# Minibinder design against a Myxococcales DUF4920 domain-containing protein

The surface in question is the N-terminal helical stretch of a DUF4920 domain-containing protein from a Myxococcales bacterium. It offers leucines, alanines and other small side chains, broken up by a few polar groups, and a three-helix minibinder of 92 residues lies along it.

Target sequence, possibly one domain of the protein: MKTLLASLTLCLATQAAADSVAGSKSYGKPFEVKNPISLAELNKNLEQYLGQTLQLSGKVGAVCSKKGCWIGLTDEGKGLRQVRIKFAGYSYFVPGHTQVGLPVTVHGKVVEKELSDAEKKHLKSDGAKLGADGHPTDTEIRLVAEGVIIGS

Starting binder: SMLANLIRKQIAAFQRAINALQRIERERRGGQGPPEDRRRREREATLVAELIALELMLLLEMMPESEEKRRLRRDFMRGMREFMEVMRLLAQ

Predicted structure:
């Protein structure tokens, strides 16, 4: 009992130390960042990437206001279609107050999803902005995430 | 279980420290930033990674044998290989 409590205390301290040295935080399954593609590259060659598991980099654009159930991935560049990051089966969540503009790298499968009217309404209620820059409103690019790293 | 969840959190923390070392290695190769700051961050991140690796070894020994333990051990060993590789590069 004292051994488990001591272990918990030490682990909480080393978790805080890891956050300090990293300047970043990991969610879901840990992964090594290896040559992530940019949002611009994904936009340019979407058909080639659909169905593939890959790493994608960008910036935090929006986060689901309730429980962080999704992250909108954006980047600098005009007219880029955003990607909605969601963990498979809602297995992990990102804090809903995650700062917009932070760097993000995600590992997961890229798909294109059709959105029903009910889903559009739900996404808007969570803070999503659909149809920006003339992009489709009936579909979205979604990344089914295994792991997410947010921060510098 | 509580222990398995703690181990998962520590593996994620281990990866964050390794990622920091990988960024420092890239900065060094590119000649970016003040060398004294980079060396300090390298020392700190190395100590954190070493300490977490020790914690993970101890925590995994506390788990009974199971498929879950085998998966967590594989994740830990992958991290160890990544850690040793970045330390090898930084030693050059």

All structures here are generated by a model, and every effect on binding is predicted from those interfaces rather than measured. Each step edits the current lead and is compared with it.

## Along the target's N-terminal helix

Step 1 makes Leu51→Val and Ile52→Val in binder helix 2. Ile52 rests against target Thr14, which Leu51 only grazes. The variant underperforms in silico and has no reliable placement on the target. Both edits shorten a hydrophobic side chain, so the pair may leave Thr14 less well covered.

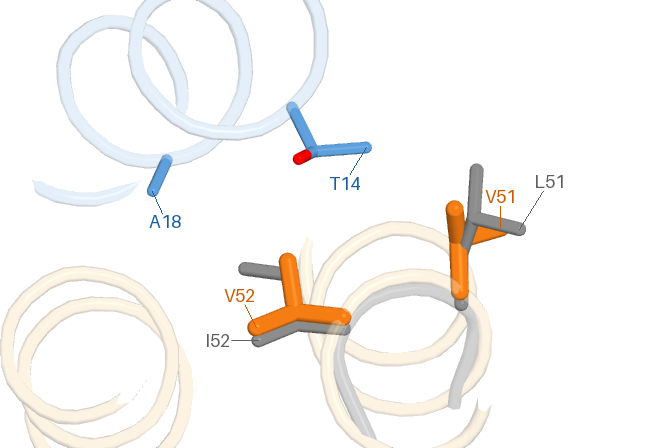
Leu51→Val and Ile52→Val near target Thr14 and Ala18, overlaid on the earlier pose, with old side chains gray, new ones orange and target residues blue. Only one of the repeated predictions is pictured each time, with dashes for its possible hydrogen bonds; the description keeps to bonds found in a majority of the models.

Step 2 combines Leu6→Trp and Asn19→Val in helix 1 with Glu82→Tyr in helix 3. Leu6 lies against target Leu8 and Cys11, Asn19 has no consistent partner, and Glu82 is near the like charge of target Glu32. Predicted binding is weaker, with the pose left uncertain. Tryptophan may be too bulky for the leucine's place, outweighing any relief from charge repulsion, but the edits cannot be separated.

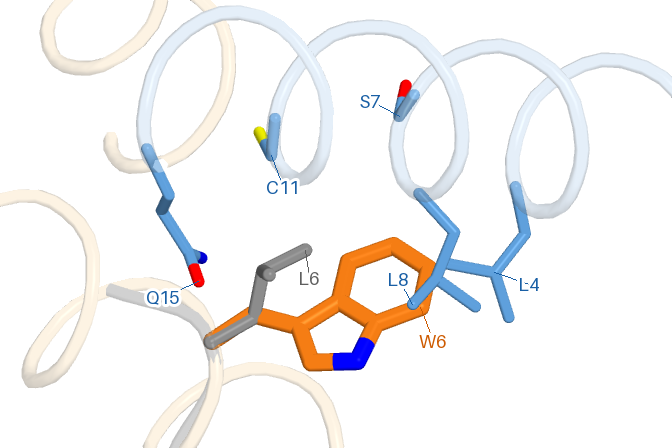
Leu6→Trp overlaid on the earlier pose, beside target Leu4, Ser7, Leu8, Cys11 and Gln15.

Step 3 tries Leu51→Ala alone, at the residue that brushes target Thr14. This design is inferior by the score and cannot be placed with confidence. So marginal a contact hardly explains that. Since valine here also belongs to a losing variant, the full leucine may help support the binder's own helices.

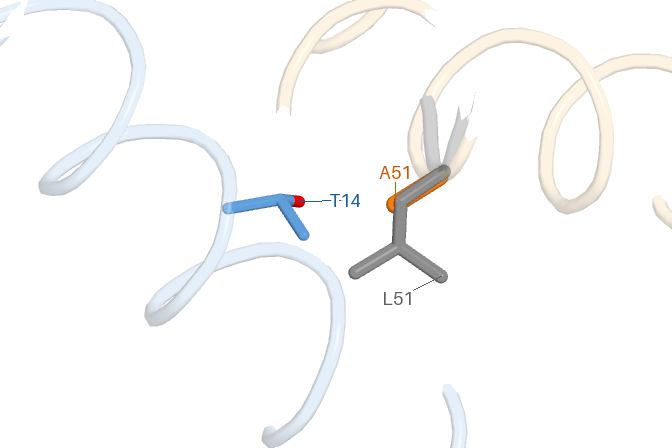
Leu51→Ala beside target Thr14, overlaid on the earlier pose.

Step 4 pairs Ala20→Val with Glu55→Lys. Ala20 lightly touches target Val21 and Ala22, while Glu55 lies against target Cys11 and Thr14 and hydrogen-bonds to the threonine. Predicted affinity is lower, and no dependable pose emerges. Lysine cannot accept a hydrogen bond as glutamate does, which is a plausible cause, though the larger valine could also contribute.

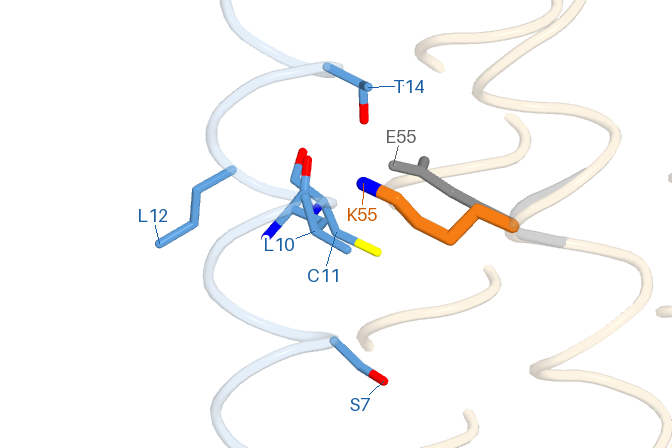
Glu55→Lys overlaid on the earlier pose, with target Ser7, Leu10, Cys11, Leu12 and Thr14.

## The patch around target Gln15 and Ala18

Step 5 makes Ala13→Phe and Arg16→Leu in helix 1. Ala13 touches target Gln15, and Arg16 forms a salt bridge with target Asp19. The pair outperforms the starting design in silico and becomes the current lead.

In a shifted pose, Phe13 reaches target Gln15, Ala18 and Val94, and Leu16 meets target Ala22. Binder Asn19 gains a hydrogen bond to the backbone of target Ser26, and binder Gln22 and Arg26 settle against target Pro30. The added nonpolar contact and new position seem to make up for the lost salt bridge, although neither edit can be credited alone.

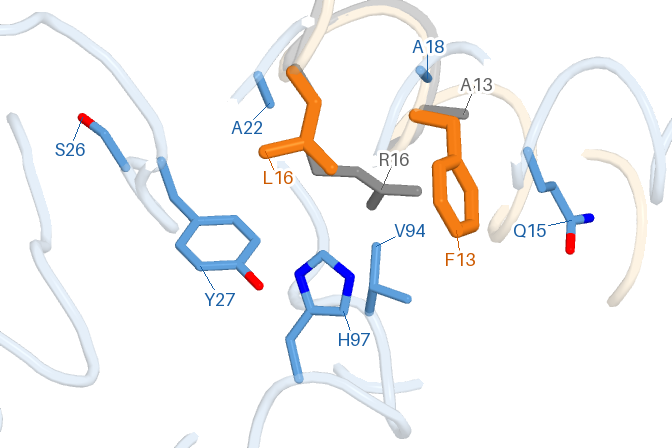
Ala13→Phe and Arg16→Leu, with the old binder overlaid on the new pose, near target Gln15, Ala18, Ala22, Ser26, Tyr27, Val94 and His97.

Step 6 applies Phe13→Thr to the ring that spans target Gln15, Ala18 and Val94. Predicted binding is weaker, and the model no longer settles on a pose. Threonine is short, polar and less suited to a helix, so it probably cannot cover the same patch.

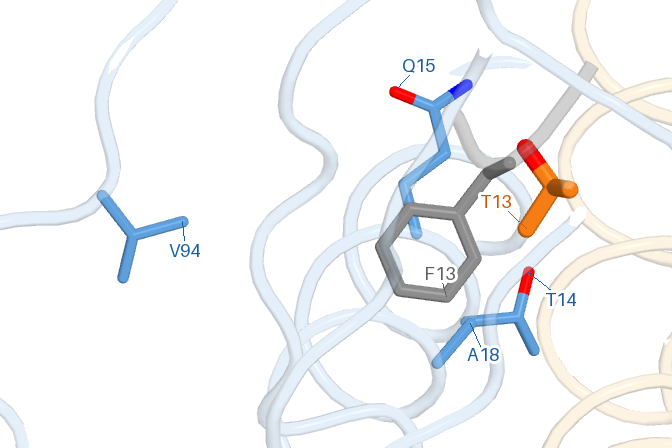
Phe13→Thr beside target Thr14, Gln15, Ala18 and Val94.

Step 7 joins Phe13→Thr to Leu16→Arg and Gly79→His. Phe13 covers that same patch, Leu16 touches target Ala22, and Gly79 in helix 3 has no regular contact. The result is far inferior by the score, with no trustworthy pose. Loss of the ring is a likely contributor, given step 6, and obscures what the other edits do.

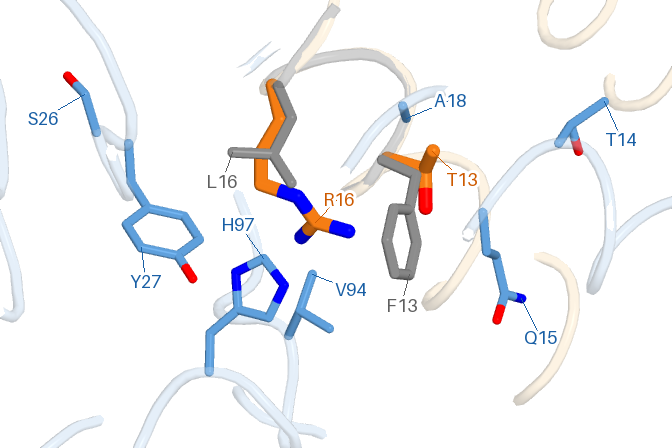
Phe13→Thr and Leu16→Arg overlaid on the earlier pose, among target Thr14, Gln15, Ala18, Ser26, Tyr27, Val94 and His97.

Step 8 introduces Phe13→Tyr, Leu16→Pro and Ala20→Asp. The old residues touch, respectively, the target's Gln15 patch, its Ala22 and, faintly, its Val21 and Ala22. Predicted affinity is much lower, and the placement is unreliable. Proline tends to break a helix, and aspartate brings charge to a nonpolar spot. Either could account for the drop, so tyrosine itself cannot be judged.

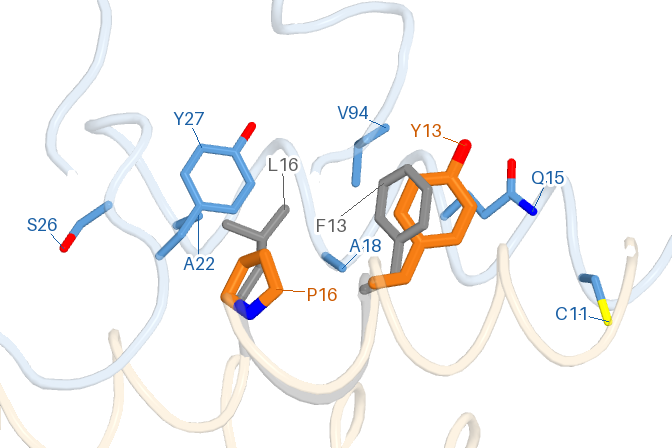
Phe13→Tyr and Leu16→Pro overlaid on the earlier pose, with target Cys11, Gln15, Ala18, Ala22, Ser26, Tyr27 and Val94.

Step 9 takes Phe13→Thr together with Gly79→His, changing the ring over target Gln15, Ala18 and Val94 and a glycine with no steady partner. The variant underperforms by a wide margin in silico and lacks a credible pose. Histidine does not offset the missing ring, and may even add to the cost in this setting.

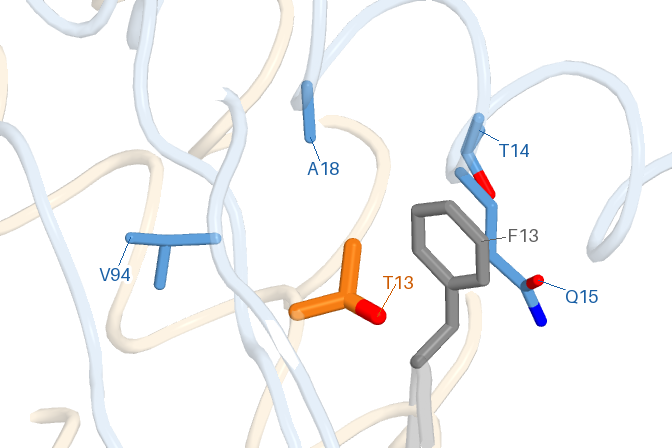
Phe13→Thr with target Thr14, Gln15, Ala18 and Val94.

## Binder helix 3 and target Tyr90 and Tyr92

Step 10 makes Asp75→Tyr. The aspartate lies against target Tyr90 and hydrogen-bonds to target Tyr92. Predicted binding is stronger, and this design takes over as the current lead. Tyr75 gives up the hydrogen bond but contacts target Gly89, Tyr90 and Tyr92. A broad ring probably suits these aromatic neighbours better than a small charged group, which is costly to strip of water.

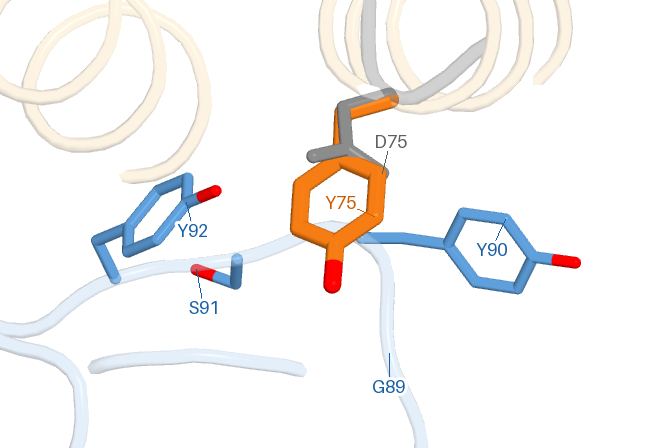
Asp75→Tyr beside target Gly89, Tyr90, Ser91 and Tyr92.

## From target Gln15 to Lys34

Step 11 combines Phe13→Thr, Leu16→Arg and Glu44→Asn. Phe13 still covers target Gln15, Ala18 and Val94, Leu16 now leans on target Tyr27, and Glu44 just reaches target Val21. Predicted affinity falls sharply, and the pose becomes uncertain. The threonine is again the main suspect, though the other edits may share the blame.

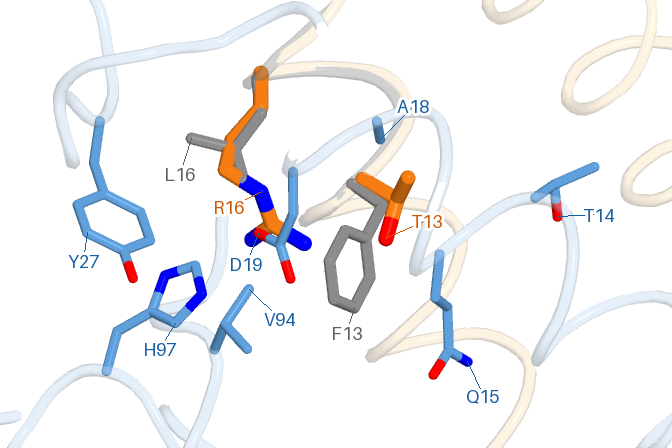
Phe13→Thr and Leu16→Arg overlaid on the earlier pose, near target Thr14, Gln15, Ala18, Asp19, Tyr27, Val94 and His97.

Step 12 reverses a charge with Arg23→Glu, where the arginine skims target Ala22, Ser24 and Ser26. By the score the variant is far inferior, and it has no well-defined pose. Those light contacts do not explain so large a loss. One possibility is that an added negative charge is unwelcome on a face approaching target Asp19 and Glu32.

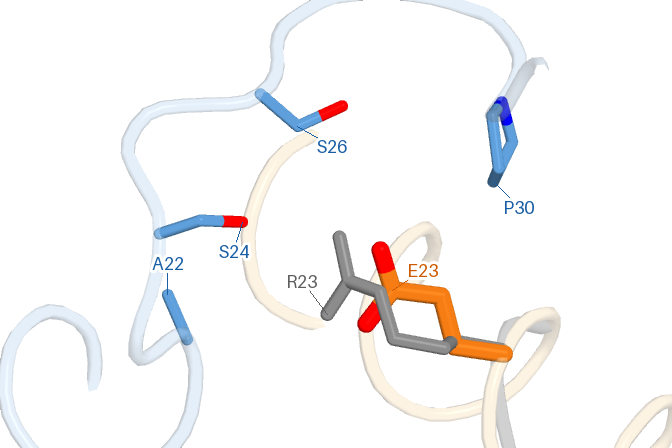
Arg23→Glu overlaid on the earlier pose, with target Ala22, Ser24, Ser26 and Pro30.

Step 13 makes Phe13→Thr alone in the Tyr75 design, where the ring retains its contacts with target Gln15, Ala18 and Val94. Predicted binding is much weaker, with no convincing placement. The interface appears to depend on the large side chain even with Tyr75 present, and this edit could be enough to explain step 11.

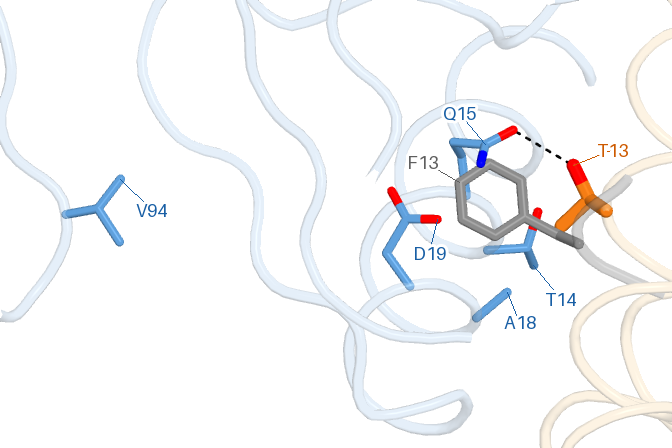
Phe13→Thr near target Thr14, Gln15, Ala18, Asp19 and Val94.

Step 14 brings together Lys9→Ala, Leu16→Arg and Gly79→His. Lys9 touches target Gln15, Leu16 touches target Tyr27, and Gly79 has no lasting contact. The variant far outperforms the current lead in silico and replaces it.

The binder shifts again. Arg16 forms a salt bridge with target Asp19, hydrogen-bonds to target Ser26 and the Phe31 backbone, and lies against target Ala22 and Ile149. Ala9 meets target Pro30, and His79 hydrogen-bonds to target Glu32. Binder Arg8, Ile11 and Ala12 leave target Tyr92, while Ala12 picks up target Phe31 and Phe13 adds target Ser26 and Pro30.

A smaller residue at position 9 may let helix 1 approach the loop at target Pro30, where arginine can use both its long stem and its polar tip. No single edit is isolated. Arg16 and His79 also appear in losing variants, but all of those lack Phe13.

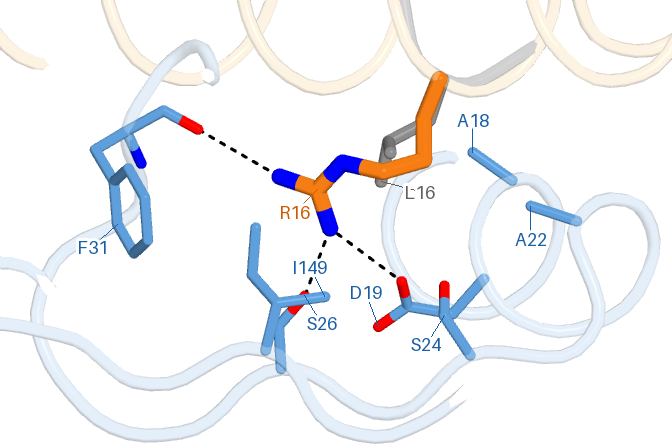
Leu16→Arg, with the old binder overlaid on the new pose, among target Ala18, Asp19, Ala22, Ser24, Ser26, Phe31 and Ile149.

Step 15 makes Ala45→Asp in helix 2, where the alanine sits against target Val21. Predicted affinity is far lower, and the model cannot place the binder reliably. A carboxylate pressed against valine would lose water without gaining a polar partner, which probably explains the drop.

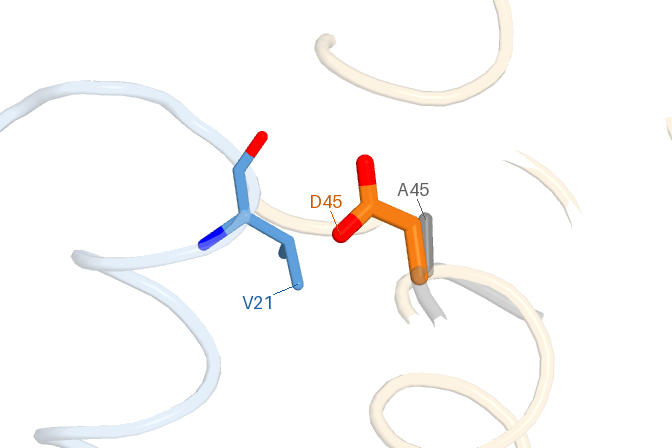
Ala45→Asp beside target Val21, overlaid on the earlier pose.

Step 16 pairs Phe13→Ala with Tyr75→Glu. Phe13 spans target Gln15, Ala18, Ser26 and Pro30, and Tyr75 now rests on target Glu32 and hydrogen-bonds to it and to target Lys34. The design underperforms heavily in silico.

Ala13 reaches only target Gln15, and Glu75 sits near the like charge of target Glu32. Binder Arg16 loses its hold on target Ser26, Phe31 and Ile149. It gains a hydrogen bond to target Ser24, and binder Ile11 and Ala12 find target Glu32 and Pro30, respectively. Reduced packing and charge repulsion probably both outweigh these gains.

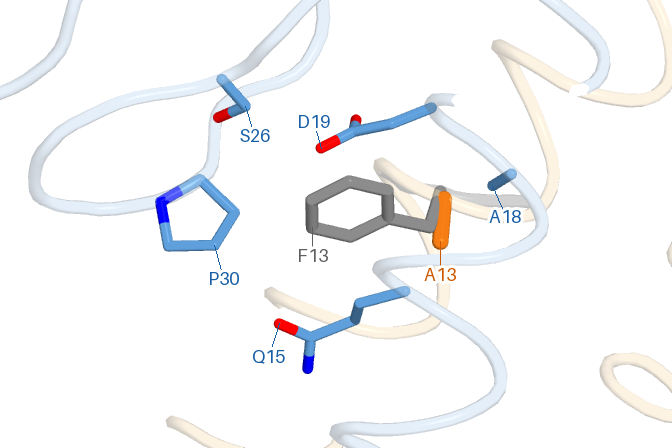
Phe13→Ala with target Gln15, Ala18, Asp19, Ser26 and Pro30.

## The resulting interface

The best design overall comes from step 14. It carries Lys9→Ala, Ala13→Phe, Asp75→Tyr and Gly79→His, with the original Arg16 restored. Its predicted binding is far stronger than that of the start, and its interface is modelled with confidence.

Final binder: SMLANLIRAQIAFFQRAINALQRIERERRGGQGPPEDRRRREREATLVAELIALELMLLLEMMPESEEKRRLRRYFMRHMREFMEVMRLLAQ

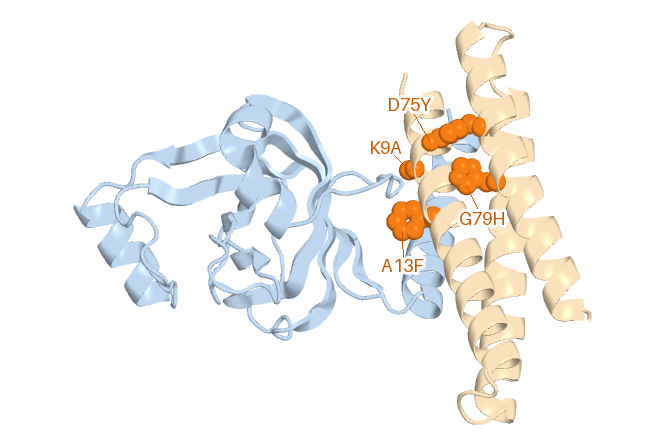
The final complex, with the target pale blue, the binder pale orange and side chains that differ from the start shown as orange spheres.

## What the target wants

The predictions favor a large ring at binder position 13, with phenylalanine covering target Gln15, Ala18, Ser26 and Pro30. Beside it, arginine at 16 links target Asp19 to Ser26 and Phe31, in combination with a small residue at 9. Near target Glu32, they favor hydrogen-bonding rings, tyrosine at 75 and histidine at 79, although histidine's own contribution is unresolved.

Along the target's helical stretch, the modelled interface keeps binder Leu6, Val48 and Ile52 as hydrophobic contacts, with Leu51 nearby. Binder Gln10 and Glu55 hydrogen-bond to target Thr14, and small, nonpolar Ala20 and Ala45 face target Val21.

The clearest changes to avoid, each predicted to weaken binding alone, are threonine at 13, glutamate at 23, aspartate at 45 and alanine at 51. Combined edits also argue, less firmly, against proline within helix 1, tryptophan at 6, lysine at 55 and acidic side chains at 20 or 75.